Q: The target is deoxyguanosinetriphosphate triphosphohydrolase from Bacilli.

Target sequence: MAYKDEQLHEEKVFKDPVHRYVHVRDRVIWDLVGTKEFQRLRRIKQLGTSFLTFHGAEHSRLNHSLGVYEIVRRILINFEDRPKWNQEERLLCLCAALLHDLGHGPFSHSFEKVFKLDHEEFTRQIILGDTEVHQVLSKVSEGFPQKVADVINKTYHDNW

Starting minibinder: GSDKKETKKALKKIKKLLKKLKKKDDDEAKEKIAKPIAKLDAKQFDIDDDDKIDELIKLFQELLDIISKYDKDDDDKKFKIIITVVMNLI

A: All structures and binding effects here are computed rather than measured.

Q: What do the binder substitutions D54L and V86A do?

A: They give a predicted loss. In helix 3, Leu54 cannot keep aspartate's salt bridge to target Arg74. In helix 4, Ala86 loses valine's packing against target Val72. Either could be responsible, and the starting design remains the reference.

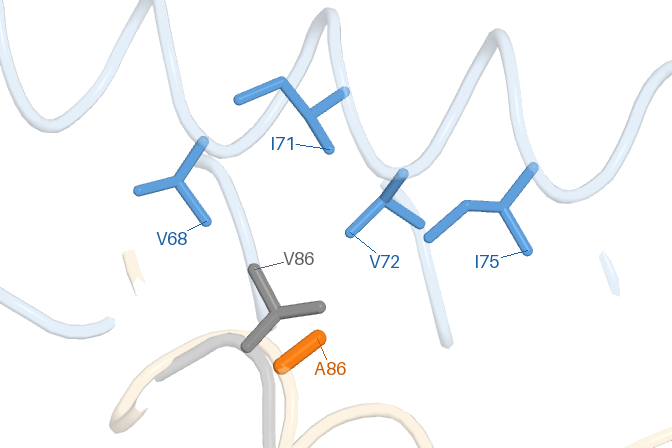
V86A near target Val68, Ile71, Val72 and Ile75, with the old side chain gray, the new one orange and target residues blue. These views use one predicted model apiece and draw its polar contacts as dashes; the discussion ignores those that don't recur across predictions.

Q: What about K13Y with D54Q?

A: Predicted affinity is lower. In helix 1, Tyr13 loses lysine's contact with target Trp160, while neutral Gln54 only grazes target Arg74. The binder also shifts, so the missing salt bridge is just one possible cause.

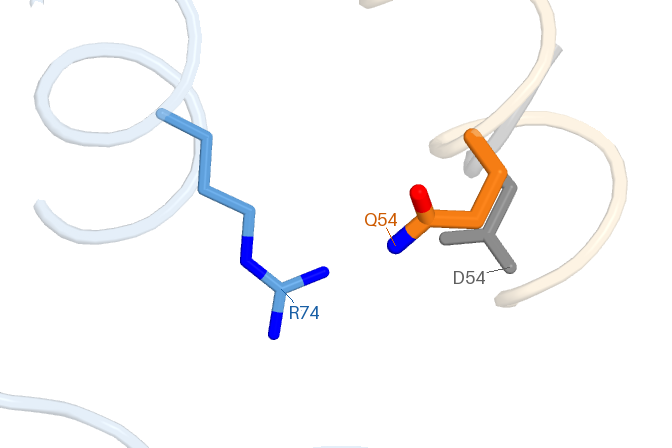
D54Q beside target Arg74.

Q: And I82V with V86I?

A: This pair is predicted to destabilize the complex greatly, with no reliable binding pose. Both sit in helix 4, where Ile82 has no steady contact and Val86 meets target Val72. An extra carbon at 86 might crowd that spot, but this is conjecture.

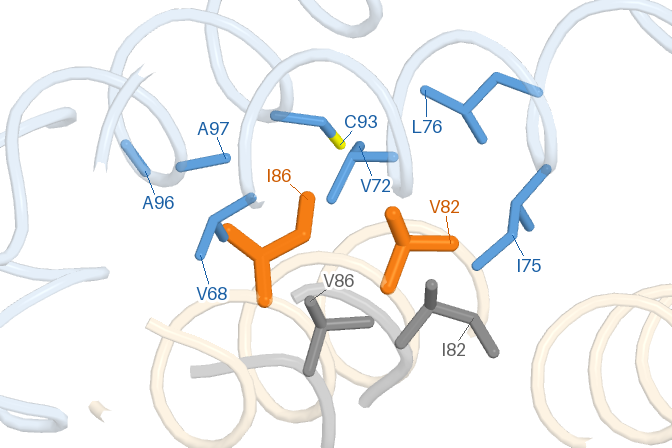
V86I and I82V, overlaid on the reference pose, near target Val72, Ile75, Leu76 and Cys93.

Q: How do K78A and I81V fare?

A: They are expected to reduce affinity. In helix 4, Ala78 removes a positive charge near target Arg82, but the shorter Val81 keeps little of isoleucine's packing on target Trp160. Lost hydrophobic contact may outweigh any relief from repulsion.

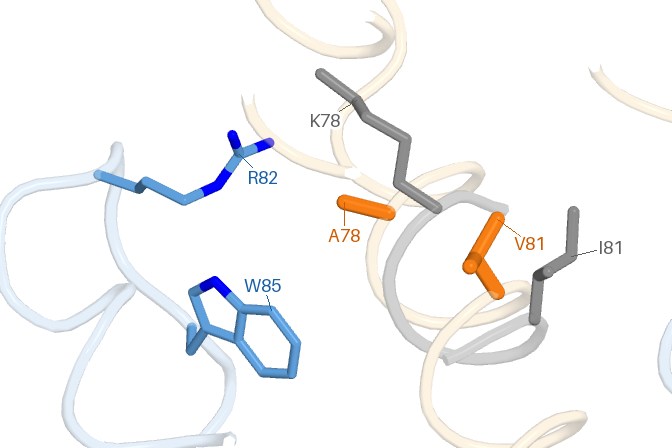
I81V and K78A, with the old binder overlaid on the new pose, and target Arg82 and Trp85.

Q: What follows from I47E, D50S and L56I?

A: A large predicted loss, and the binder cannot be placed with confidence. In the reference, loop residue Ile47 lies against target Gly67, Val68 and Ile71, its backbone hydrogen-bonded to target Arg20. In helix 3, Asp50 pairs with that arginine and Leu56 skims Ile71. Glutamate probably suits the nonpolar patch poorly, and serine cannot form a salt bridge.

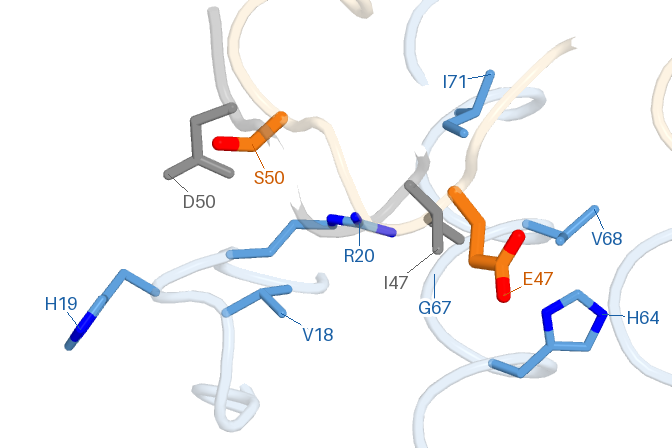
I47E and D50S near target Arg20, Gly67, Val68 and Ile71.

Q: What about I47K, I57A and I81M?

A: They are predicted to diminish binding sharply, again without a trustworthy pose. Lys47 would bring charge to the same nonpolar patch, Ala57 shortens a helix 3 side chain resting on target Arg74 and Ile75, and Met81 alters the contact with target Trp160. Their effects cannot be separated.

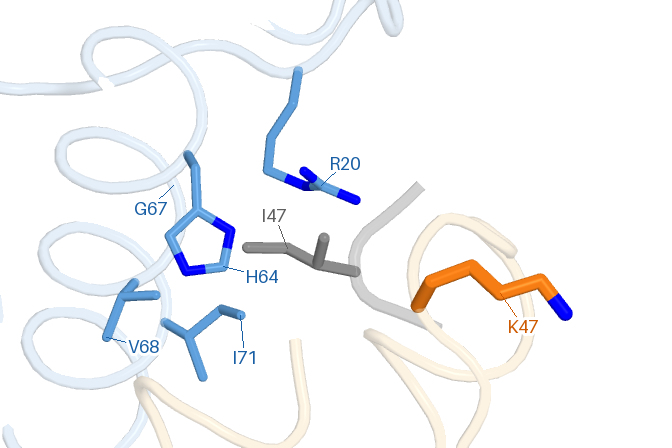
I47K, overlaid on the reference pose, near target Arg20, Val68 and Ile71.

Q: And D25N with K77L?

A: Predicted affinity is higher, and this variant becomes the reference. Loop position 25 has no steady contact either way, and Leu77 in helix 4 loses lysine's glancing touch on target Trp160. The benefit may come from a shifted pose: binder Phe79, Ile82 and Val86 gain packing on target Tyr156, Leu76 and Cys93 respectively, and binder Asp76 no longer lies near like-charged target Glu89.

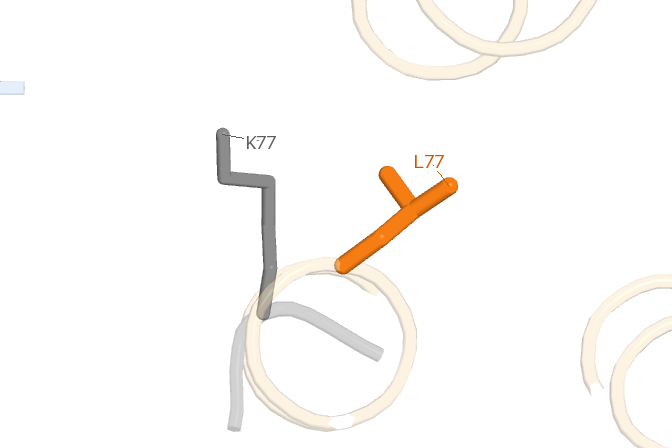
K77L, with the old binder overlaid on the new pose and no target residue close enough to draw.

Q: How do I47L and S68V compare?

A: They are predicted to destabilize the complex. Val68 in helix 3 packs on target Arg82, which serine only brushes, but Leu47 nearly loses isoleucine's contact with target Ile71. Binder Gln61 also loses its hydrogen bond to the backbone of target Arg74. Shape, as well as hydrophobicity, may matter at 47.

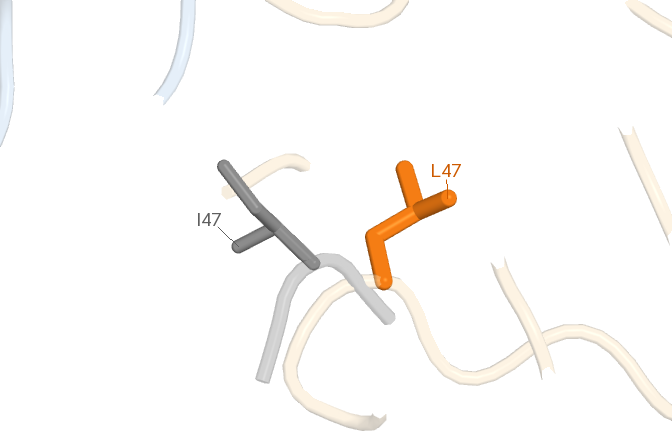
I47L, with the old binder overlaid on the new pose and no target residue within drawing range.

Q: What do K20D and M87Q do?

A: The result is a predicted loss. Position 20 in helix 1 has no steady contact before or after. In helix 4, Gln87 still packs on target Lys154 and adds target Val151, but trades methionine's backbone hydrogen bond with Lys154 for a bond to the Val151 backbone. These contacts do not clearly explain the outcome.

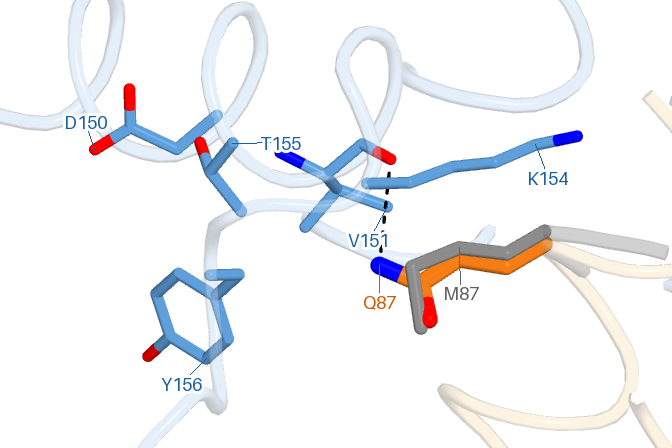
M87Q near target Val151, Lys154 and Tyr156.

Q: And D65K, K72P and D76E?

A: Together they are expected to enhance affinity, and they carry forward into the reference. Lys65 in helix 3 gives up aspartate's hydrogen bond to target Asn78, while loop position 72 and helix 4 position 76 have no steady contacts either way. Proline might stiffen the loop, but the contacts leave the gain unexplained.

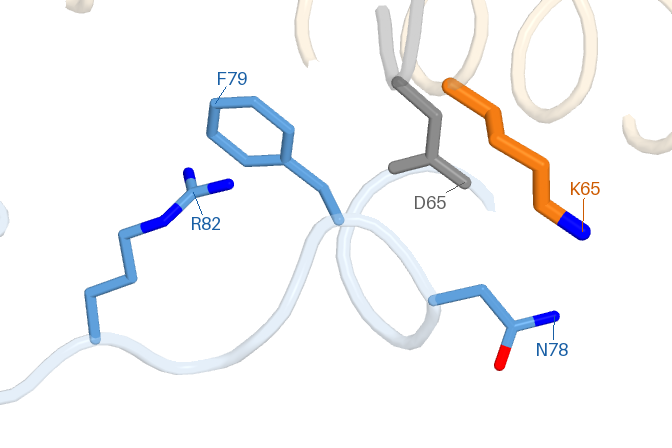
D65K near target Asn78, Phe79 and Arg82.

Q: What happens with I57Y, F60L and M87Y?

A: Predicted affinity is much lower. In helix 3, Tyr57 keeps target Arg74 and Ile75 but loses Ile71, and the smaller Leu60 hardly reaches Ile75, where phenylalanine packs. Tyr87 retains methionine's contacts and adds a hydrogen bond to the backbone of target Tyr156. That apparently cannot offset the poorer fit of helix 3.

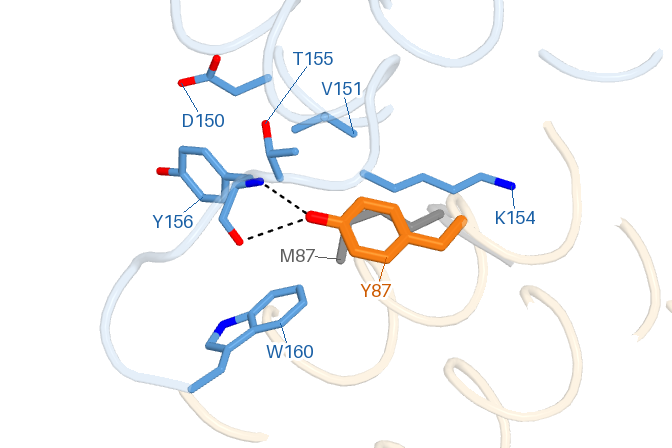
M87Y near target Val151, Lys154 and Tyr156.

Q: What about S68V with K78L?

A: This pair is predicted to diminish binding. Val68 firms up serine's faint contact with target Phe79. Leu78 removes the charge near target Arg82 and packs on it and target Trp85, instead of Phe79. Those changes look helpful, but binder Ile82 loses target Cys93, which may contribute to the loss.

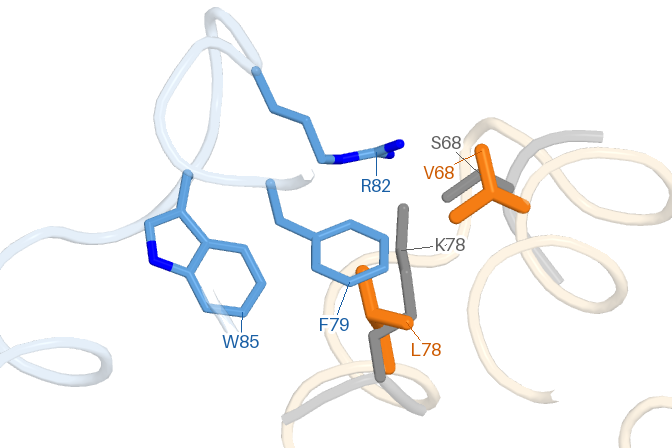
K78L and S68V near target Phe79, Arg82 and Trp85.

Q: And I53A with N88Y?

A: They are predicted to stabilize the complex, making this the reference. In helix 3, Ala53 still packs on target Ile71, while position 88 in helix 4 stays without steady contact. Binder Asp48 gains a hydrogen bond to target His64, and binder Met87 and Leu89 gain packing on target Tyr156 and Ile71 respectively. Alanine may let the binder settle better, though neither substitution is tested alone.

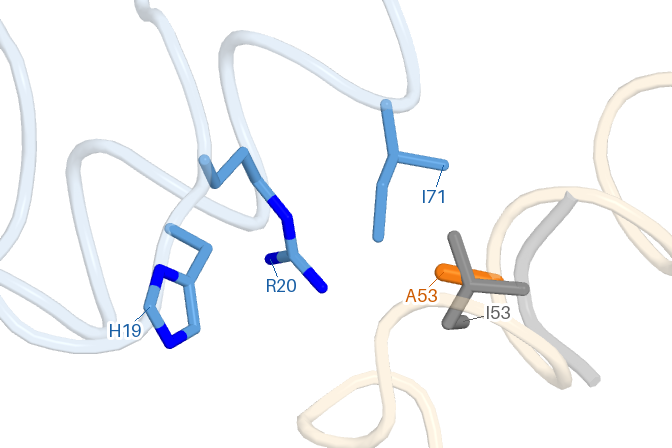
I53A near target His19, Arg20 and Ile71.

Q: How do K80Y and I90R fare?

A: They are expected to reduce affinity substantially. Tyr80 in helix 4 keeps lysine's packing on target Trp160. At the binder's tail, Ile90 rests on target His100 and Ile152, whereas Arg90 only brushes Ile152. A long, charged side chain probably fits poorly there.

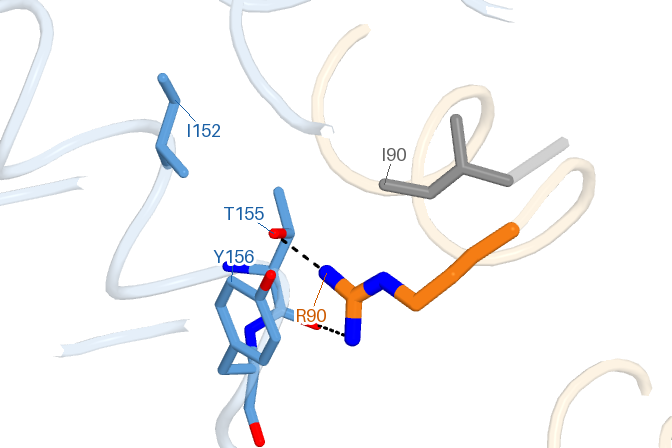
I90R, with the old binder overlaid on the new pose, near target Ile152, Thr155 and Tyr156.

Q: What about L64M with I90H?

A: The predicted loss is large. In helix 3, Met64 packs on target Phe79 as leucine does. His90, however, replaces isoleucine's packing with faint contacts to target His64, His100 and Lys154, again suggesting that this site prefers an aliphatic side chain.

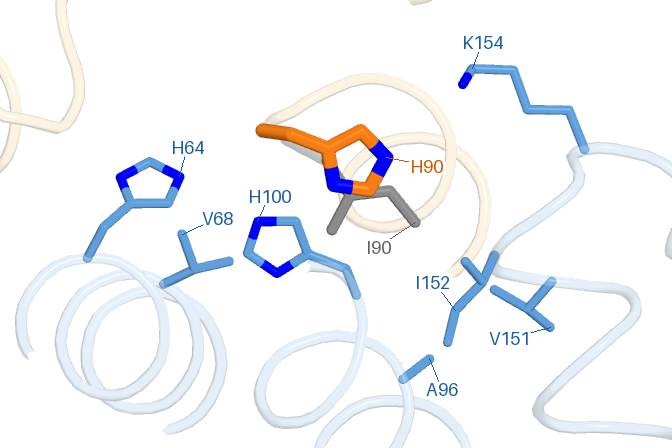
I90H near target His64, His100, Ile152 and Lys154.

Q: Which design is best overall?

A: The one carrying D25N, I53A, D65K, K72P, D76E, K77L and N88Y. Its predicted affinity is far higher than the starting design's, and its interface is modelled with confidence.

Final sequence: GSDKKETKKALKKIKKLLKKLKKKNDDEAKEKIAKPIAKLDAKQFDIDDDDKADELIKLFQELLKIISKYDPDDDELKFKIIITVVMYLI

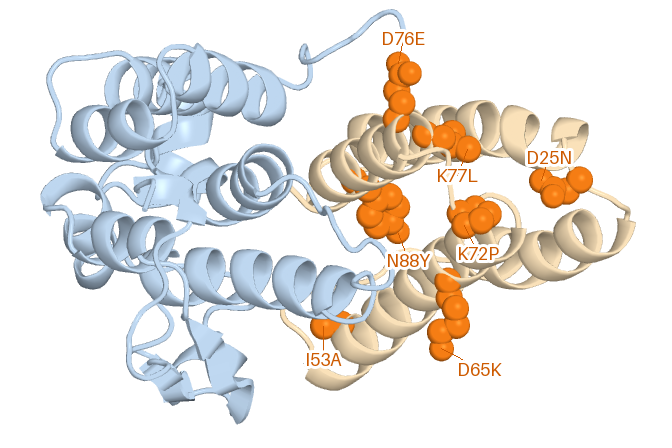
The final complex, with the target pale blue, the binder pale orange and side chains that differ from the start as orange spheres.

Q: What does this target want from a binder?

A: The predictions favor a hydrophobic face built from helices 3 and 4 and adjoining loops. Binder Ile47, Ala53, Ile57 and Phe60 cover target Ile71 and Ile75, and binder Leu64 meets target Phe79. Binder Ile82, Ile83 and Val86 gather around target Cys93, while binder Met87 reaches target Val151 and Lys154, and Ile90 meets target His100 and Ile152.

They also favor acidic residues at binder positions 50 and 54, opposite target Arg20 and Arg74, with Asp48 and Gln61 supplying hydrogen bonds. They argue against charge at 47, polar residues at 90, neutralizing 54, or resizing 57 and 86, even though the smaller alanine fits at 53. Because every variant combines substitutions, these preferences remain inferences.